Reworking an antibody against a Paenibacillus gamma-glutamylcyclotransferase family protein

Our target is a gamma-glutamylcyclotransferase family protein from Paenibacillus, possibly one domain of it: MHNVFVYGTLRKGEGNHGLIADAACLAMTASIKGVLIDTGLGYPGLLEGEGEVAGELYVVSDRHLERLDELEEYFGEGDEENEYDRVEVEVRTDGGSTRAWAYYYKKAGYGDAAAGSYPSFPDWKAYRMRG
We start from this antibody Fv, heavy chain then light chain: VH: QVQLQQSGPGLVKPSGTLSLTCAVSGASLLDSAYWSWVRQSPGRGLEWIGGIIVGIGTYYSPSLKSRVTMSVDQPKNQFSLHLTSVTAADTAVYYCARRNDGDDYWGQGTLVTVSS VL: DIQLTQSPSSLSVSVGDRVTITCRASQAIFNHLAWYQQKPGKAPKLLLYAASNLASGVPSRFSGSGSGTDFTLTISSLQPEDFATYYCQHEKPTIFFGGGTKVEIK

Predicted starting complex, target first:
């Protein structure tokens, strides 16, 4: 069994939640250090940063984790084809802190034409509802 | 409404540099979207060249990345394509595009011919 | 790189026919597949995203299915304006297109 922090389309009420709907929810209100950006492809990216990202904490099976890796296009540690990297992080809950997997968006550094300020946000659900 | 207007020369000499610009109106380049260049050789399929996600970075096709650069001019709300050392194989219609979820916008296309 | 293989490369069909086009990915990509339509001399137009979601303004005769590696675009009853080339596309920042399927009048 694995702890997984979800912040985007896997959250309860979001389009991919069905992948973990039968998993035990440890916390409906949880957070990690970081920031979210909108990828423009229909889902958020989690990046390192000093903000606080809202999410939920689940306990999932190996089979669930395989399905989550497929969703996130994570093919293994260090794989150049990864869209997200699966990283163990500290998650804050009402009951304290715990360790969980989270999927971090893999940045590309090829002549960063998008350098400078970019919109980021702490909560995917709130962001989706803004307009 | 979002519009993408392409500009740049339609004729480039071999070994020269192909340069195109996509001017965006009705949206900011800093808005969350995937901004890209795609080309299509005469009678052939679509080939992705590269793309930008603001705050994440710039992505290039593995087959072109040694010759391609994309850039952003934030004050003008434009993004550009530069492809160096061109040959006849680079003759194509070039498109800029914006994708945000299920929304899709394309430039008008620019035929670029590589010829003496 | 993840390769997309479309089949068939072309079809000859009549107005009213049911059309099915397939796209196979070399590795599992969940539902991260889009379909585009392109008419001669025009830019591509998004038809479907996330394998099965209709893009804005796309008629309901277009549908998509599949996940993992095998995906299908279906046109339930072909209309005269549907004669075009269709491309699948892996929905990832490093984008790859399938080779295309040309749908022609019989």
């Amino acid at each position: 069994m694995h702890n997984v922090f979800v912040y985007g389309t896997l959250r309860k009420g979001e389009g991919n939640h069905g992948l973990i709907a039968d998993a035990a929810c440890l916390a409906m209100t949880a957070s990690i250090k970081g920031v979210l950006i909108d990828t423009g492809l229909g889902y958020p990216g989690l990046l390192e940063g000093e903000g606080e990202v809202a999410g939920e904490l689940y306990v999932v099976s190996d089979r669930h984790l395989e399905r989550l890796d497929e969703l996130e296009e994570y093919f293994g540690e260090g794989d150049e084809e990864n869209e997200y990297d699966r990283v163990e992080v500290e998650v804050r809950t009402d009951g304290g802190s715990t360790r969980a997997w989270a999927y971090y968006y893999k940045k590309a550094g090829y002549g960063d034409a998008a350098a400078g300020s970019y919109p980021s946000f702490p909560d995917w659900k709130a962001y989706r509802m803004r307009g | 409404q979002v519009q993408l207007q392409q500009s740049g020369p339609g004729l480039v000499k071999p070994s020269g540099t192909l340069s195109l610009t996509c001017a965006v109106s009705g949206a900011s380049l800093l808005d969350s979207a995937y901004w890209s260049w795609v080309r299509q050789s005469p009678g052939r399929g679509l080939e992705w060249i590269g793309g930008i996600i603001v705050g994440i970075g710039t992505y290039y096709s593995p087959s072109l990345k040694s010759r391609v650069t994309m850039s952003v001019d934030q004050p003008k709300n434009q993004f550009s394509l530069h492809l160096t050392s061109v040959t006849a194989a680079d003759t194509a219609v070039y498109y800029c595009a914006r994708r945000n979820d299920g929304d899709d916008y394309w430039g008008q296309g620019t035929l670029v011919t590589v010829s003496s | 790189d993840i390769q997309l293989t479309q089949s068939p490369s072309s079809l000859s069909v009549s107005v009213g026919d049911r059309v099915t086009i397939t796209c196979r990915a070399s590795q599992a990509i969940f539902n991260h597949l889009a379909w585009y339509q392109q008419k001669p001399g025009k830019a591509p137009k998004l038809l479907l995203y996330a394998a099965s979601n209709l893009a804005s303004g796309v008629p309901s005769r277009f549908s998509g299915s599949g996940s993992g590696t095998d995906f299908t675009l279906t046109i339930s009853s072909l209309q005269p304006e549907d004669f075009a080339t269709y491309y699948c596309q892996h929905e990832k920042p490093t984008i790859f297109f399938g080779g295309g399927t040309k749908v022609e009048i019989k």
The structures are computed models, and each effect on binding I report comes from a computed interface score, not an experiment. Residues are numbered sequentially along each chain, and "the parent" is always the best design so far.

The first variant carries one heavy-chain mutation, G57D, in CDR-H2. Versus the parent, the G57D variant is probably the weaker binder, so the parent stays. Heavy-chain Gly57 makes only slight contact with the target's Ala108 and Asp112. The model finds no settled position for Asp57. Placing a negative charge near the acidic Asp112 may be part of the cost here.

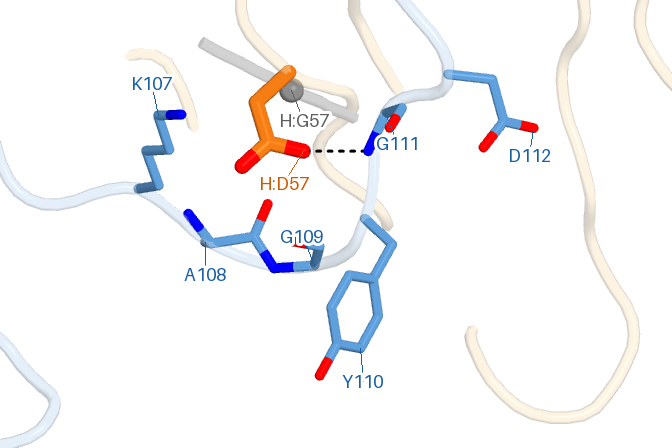
Heavy-chain G57D with target residues Lys107 to Asp112; the old side chain is gray, the new one orange and the target blue. Only one of the repeated predictions is pictured each time, with dashes for its possible hydrogen bonds; a bond that most other predictions lack is treated as absent in the text.

Next, two positions along the same loop, is heavy-chain Y59F. The model suggests that Y59F leaves affinity for the target about where it was, and the parent is kept. Tyr59 sits against the target's Ala108, while Phe59 rests on Tyr105 in a slightly shifted pose. Heavy-chain Asp101 gains a hydrogen bond to the backbone of Gly42, but light-chain Ile2 loses Phe75. The ring survives the change, which may be why so little happens.

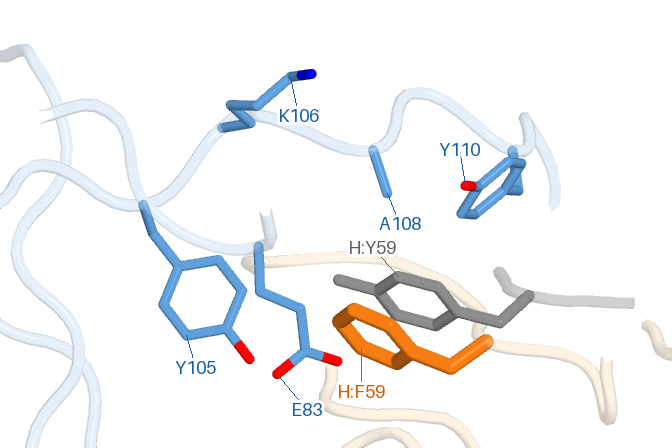
Heavy-chain Y59F with target residues Glu83, Tyr105, Lys106, Ala108 and Tyr110.

Over to the light chain, and F30Y in CDR-L1. Our model suggests that F30Y hinders recognition of the target, so we don't carry it forward. Light-chain Phe30 nestles against the target's Leu19, Glu70 and Leu71. Tyr30 has no reliable placement. A plausible reason is that the added hydroxyl is a poor match for the two leucines.

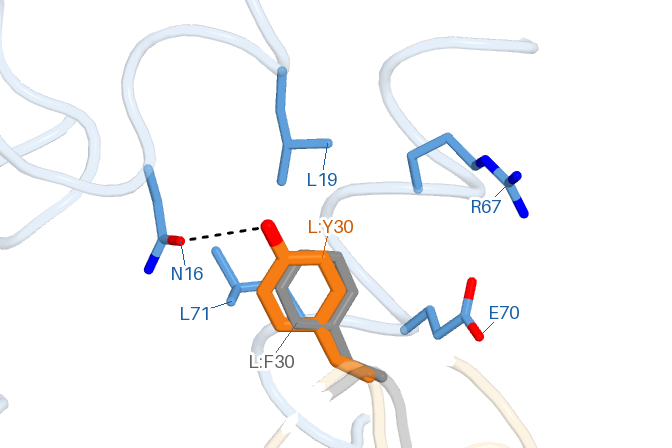
Light-chain F30Y with target residues Asn16, Leu19, Arg67, Glu70 and Leu71.

Now a pair on the heavy chain: Y34L in CDR-H1 and D101Y in CDR-H3. Predicted binding by the Y34L/D101Y variant falls far below that of the parent, which stays. Tyr34 only grazes the target's Leu41. Asp101 does more, sharing a backbone-to-backbone hydrogen bond with Gly40 and resting on Gly42. Neither replacement is placed with confidence. The bulk of Tyr101 may crowd the two glycines, but the pair can't tell us which mutation does the harm.

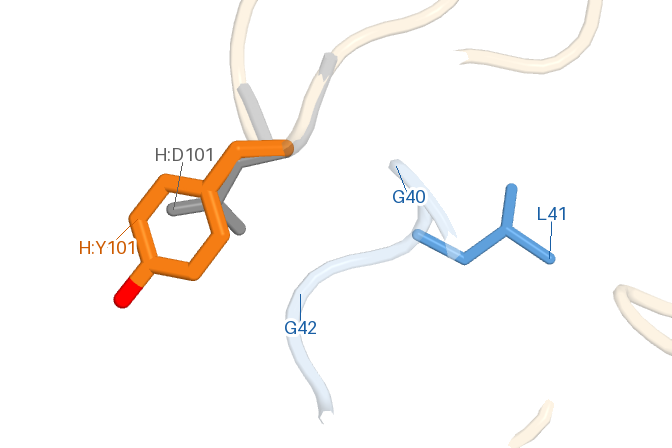
Heavy-chain D101Y, laid onto the earlier design's pose, with target residues Gly40, Leu41 and Gly42.

The next variant pairs heavy-chain G55L, in CDR-H2, with light-chain P93H, in CDR-L3. Versus the parent, the G55L/P93H variant is probably the stronger binder, and it becomes the new parent. Leu55 still makes only light contact, now reaching the target's Pro119. Light-chain Pro93 lies against Leu41 and Glu83; His93 hydrogen-bonds to Glu83 and lies against Lys107. The pose also shifts, and heavy-chain Ser32 now hydrogen-bonds to Asp38. A polar partner for acidic Glu83 may help, though the two mutations are not separated.

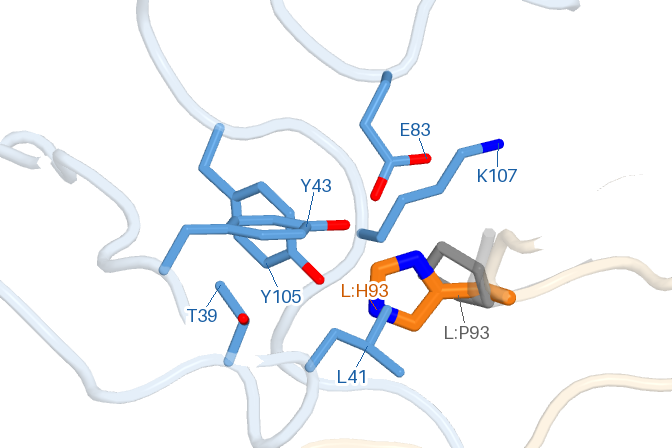
Light-chain P93H with target residues Thr39, Leu41, Tyr43, Glu83, Tyr105 and Lys107.

From this new parent, we try heavy-chain T58F, again in CDR-H2. The model suggests that T58F leaves affinity for the target much lower than before, so the parent holds. Thr58 lightly touches the target's Gly111 and Asp112, and Phe58 presses more fully on both. Meanwhile, Tyr59 loses its hydrogen bond to the backbone of Lys107, and Ile56 loses its backbone pairing with Gly109. More contact is not better contact: a large apolar ring probably gains little beside a charged aspartate.

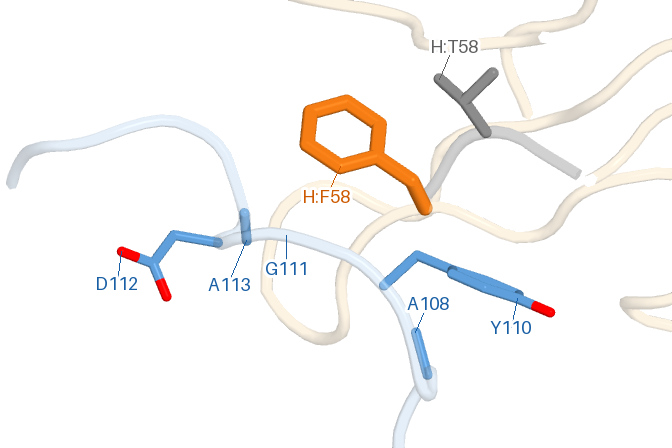
Heavy-chain T58F with target residues Ala108, Tyr110, Gly111, Asp112 and Ala113.

Another pair follows: heavy-chain I56V in CDR-H2 and light-chain F30E in CDR-L1. Our model suggests that I56V with F30E hinders recognition of the target, and neither is kept. Val56 retains the backbone hydrogen bond with the target's Gly109 and touches Ile37. Glu30 still reaches Leu19 and Leu71, but its negative charge comes close to that of Glu72. That repulsion is a likely contributor, although the pose moves and the mutations arrive together.

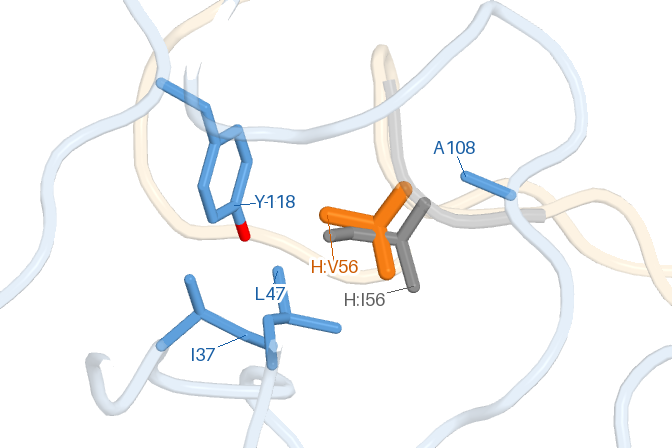
Heavy-chain I56V, with the old binder laid onto the new pose, and target residues Ile37, Leu47, Ala108 and Tyr118.

Light-chain Q27V, in CDR-L1, comes next. Predicted binding by the Q27V variant closely resembles that of the parent, which remains in place. Gln27 lies against the target's Phe75, and Val27 makes no steady contact at all. Elsewhere, heavy-chain Leu55 gains Ile37 while Ile53 loses Leu41. These gains and losses perhaps cancel.

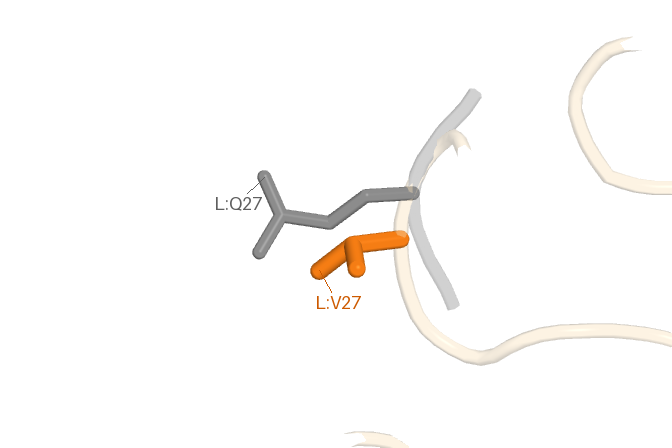
Light-chain Q27V, with the old binder laid onto the new pose; no target residue is close enough to be drawn.

Now two familiar heavy-chain mutations, G57D and Y59F, are made together in the current parent. Versus the parent, the G57D/Y59F variant is probably the stronger binder, and it takes over as parent. Asp57 now has a clear position: it lies against the target's Lys107 and Ala108, and its side chain hydrogen-bonds to the backbone of Ala108 and Gly109. Phe59 gives up Tyr59's hydrogen bond to the backbone of Lys107 and rests on Ala108. An acid beside a lysine is sensible chemistry, but we can't apportion the gain between the two.

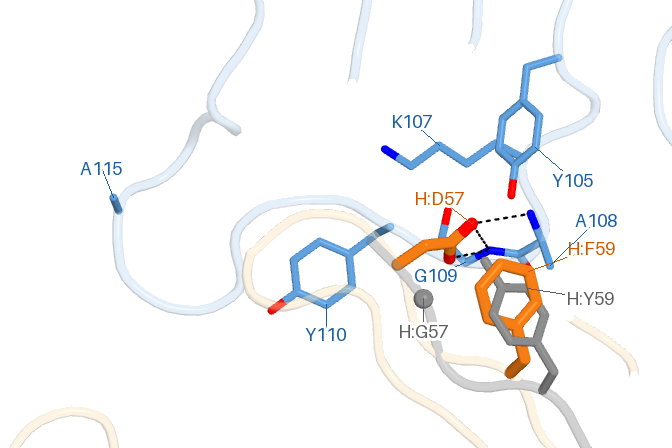
Heavy-chain G57D and Y59F with target residues Tyr105, Lys107, Ala108, Gly109, Tyr110 and Ala115.

On this parent we test heavy-chain Y34F with I56L. The model suggests that Y34F with I56L leaves affinity for the target much lower than before, so both are dropped. Tyr34 sits firmly on the target's Leu41, whereas Phe34 only skims it. Leu56 keeps Ile37 and Tyr118, loses Pro119, and gains a hydrogen bond from its backbone to Lys107. These exchanges look fairly even, and they don't explain so large a drop.

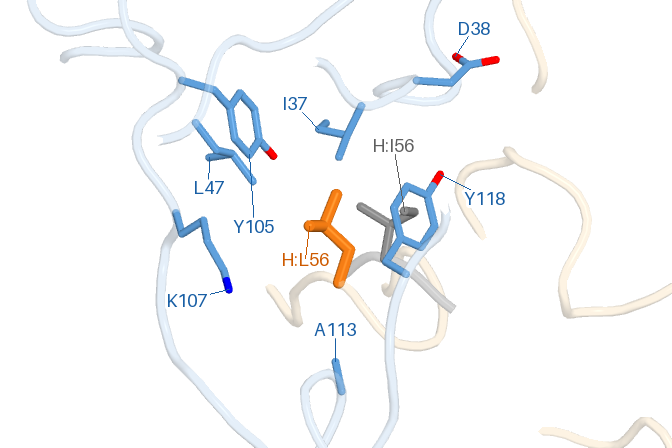
Heavy-chain I56L with target residues Ile37, Asp38, Leu47, Tyr105, Lys107, Ala113 and Tyr118.

Back on the light chain, we combine F30N in CDR-L1 with K92G in CDR-L3. Our model suggests that F30N with K92G strongly hinders recognition of the target, and the parent stays. Phe30 covers the target's Leu19, Glu70 and Leu71; Lys92 hydrogen-bonds to Tyr43 and lies along Glu73 and Glu83. Neither new residue has a trustworthy position. Probably the polar Asn30 suits the leucines poorly, and Gly92 has no side chain to offer the acids, but the shares are unknown.

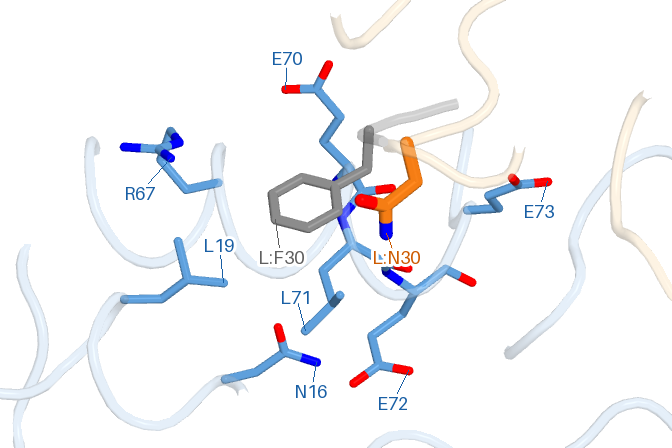
Light-chain F30N, laid onto the earlier design's pose, with target residues Asn16, Leu19, Arg67, Glu70, Leu71, Glu72 and Glu73.

Heavy-chain Y34F returns, this time with I53L from CDR-H2. Predicted binding by the Y34F/I53L variant trails that of the parent by a wide margin, so the parent is unchanged. Phe34 has no steady contact where Tyr34 held the target's Leu41. Leu53 stays on Thr39, just as Ile53 does. Ile56 also lets go of Pro119, and Phe59 of Ala108. The lost grip on Leu41 may matter, but Y34F is again tested only in company.

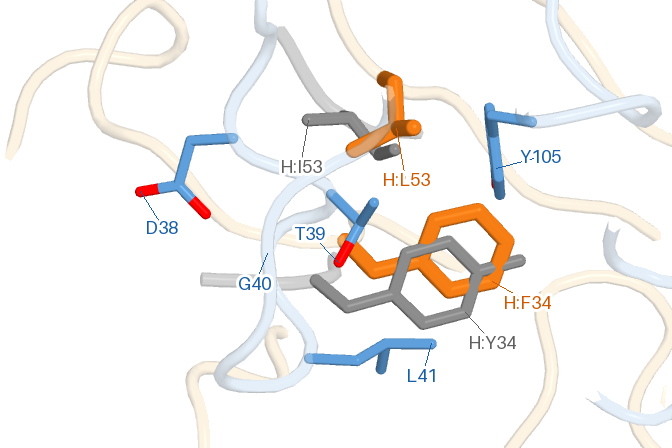
Heavy-chain I53L and Y34F with target residues Asp38, Thr39, Gly40, Leu41 and Tyr105.

Next come two light-chain histidine replacements, H32L in CDR-L1 and H93I in CDR-L3. Versus the parent, the H32L/H93I variant is probably a much weaker binder, and it is set aside. His32 hydrogen-bonds to the target's Glu73 and to the backbone of Leu71; His93 hydrogen-bonds to the backbone of Thr39. Leu32 and Ile93 are not confidently placed. Their side chains cannot form hydrogen bonds, which likely accounts for some of the loss.

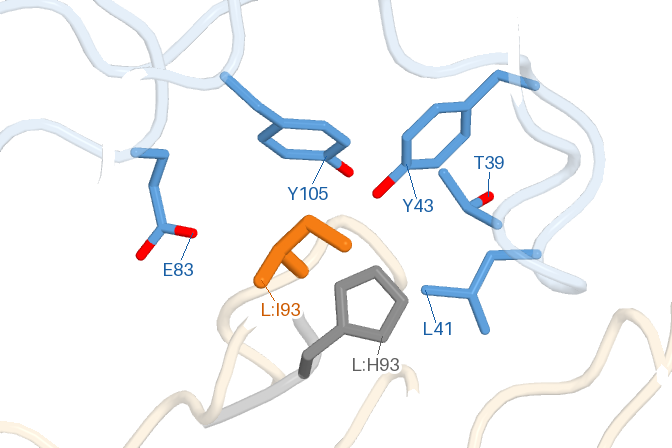
Light-chain H93I with target residues Thr39, Leu41, Tyr43, Glu83 and Tyr105.

We return to light-chain position 27 with Q27R. The model suggests that Q27R leaves affinity for the target higher than before, so this variant becomes the parent. Arg27 keeps Gln27's contact with the target's Phe75 and adds salt bridges to Asp79 and Glu81. Here the mutation stands alone, and opposite charges offer a simple explanation.

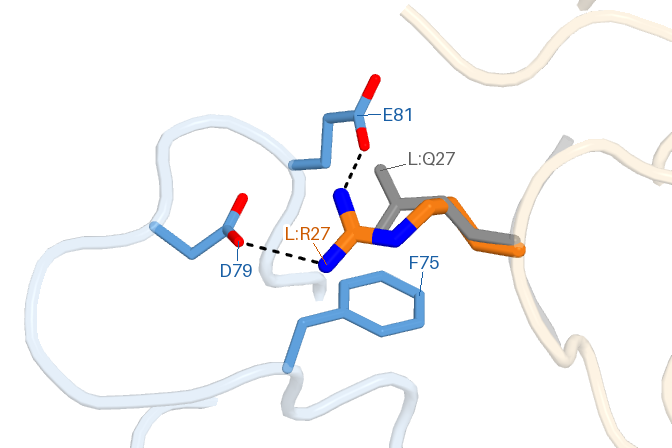
Light-chain Q27R with target residues Phe75, Asp79 and Glu81.

One position along is light-chain A28L. Our model suggests that A28L strongly hinders recognition of the target, and the parent survives. Ala28 sits snugly on the target's Glu70, while Leu28 merely brushes Glu70 and Arg67. The pose shifts too, costing heavy-chain Ser32 its hydrogen bond to Asp38 and Leu55 its contact with Pro119. The larger side chain probably fits poorly.

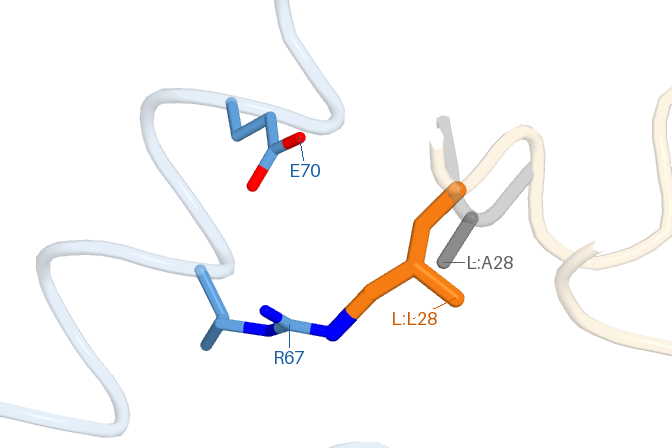
Light-chain A28L, with the old binder laid onto the new pose, and target residues Arg67 and Glu70.

That leaves the Q27R variant as the best design overall, predicted to bind far better than the starting antibody. It carries heavy-chain G55L, G57D and Y59F, and light-chain Q27R and P93H: VH: QVQLQQSGPGLVKPSGTLSLTCAVSGASLLDSAYWSWVRQSPGRGLEWIGGIIVLIDTFYSPSLKSRVTMSVDQPKNQFSLHLTSVTAADTAVYYCARRNDGDDYWGQGTLVTVSS VL: DIQLTQSPSSLSVSVGDRVTITCRASRAIFNHLAWYQQKPGKAPKLLLYAASNLASGVPSRFSGSGSGTDFTLTISSLQPEDFATYYCQHEKHTIFFGGGTKVEIK

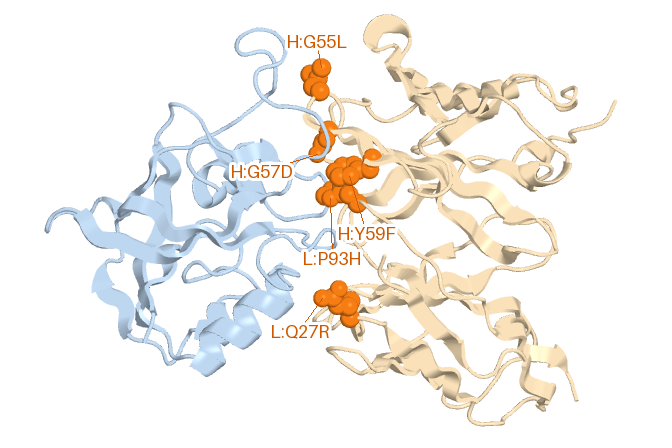
The whole final complex, target pale blue and binder pale orange, with the side chains that differ from the start as orange spheres.

So what does this target want from a binder? On the light-chain side it presents many acids, and the predictions favor positive or hydrogen-bonding side chains there: Arg27 for Asp79 and Glu81, with Lys92, His32 and His93 nearby. Only the arginine is tested alone. Between Leu19 and Leu71, position 30 favors phenylalanine; tyrosine alone does worse, as do the pairs containing glutamate or asparagine. Position 28 favors a small residue.

On the heavy-chain side, the favored set is Leu55, Asp57 near Lys107, and Phe59 on Ala108. Asp57 depends on its setting, since alone in the starting design it is predicted to hurt. Threonine is preferred to phenylalanine at position 58. Keeping Tyr34 on Leu41, and Ile53 and Ile56 as they are, looks prudent, though each was changed only in pairs. What to avoid, then, is added negative charge near the target's acids, bulk at light-chain position 28, and apolar replacements for the light-chain histidines, with that last caution resting on one double mutant.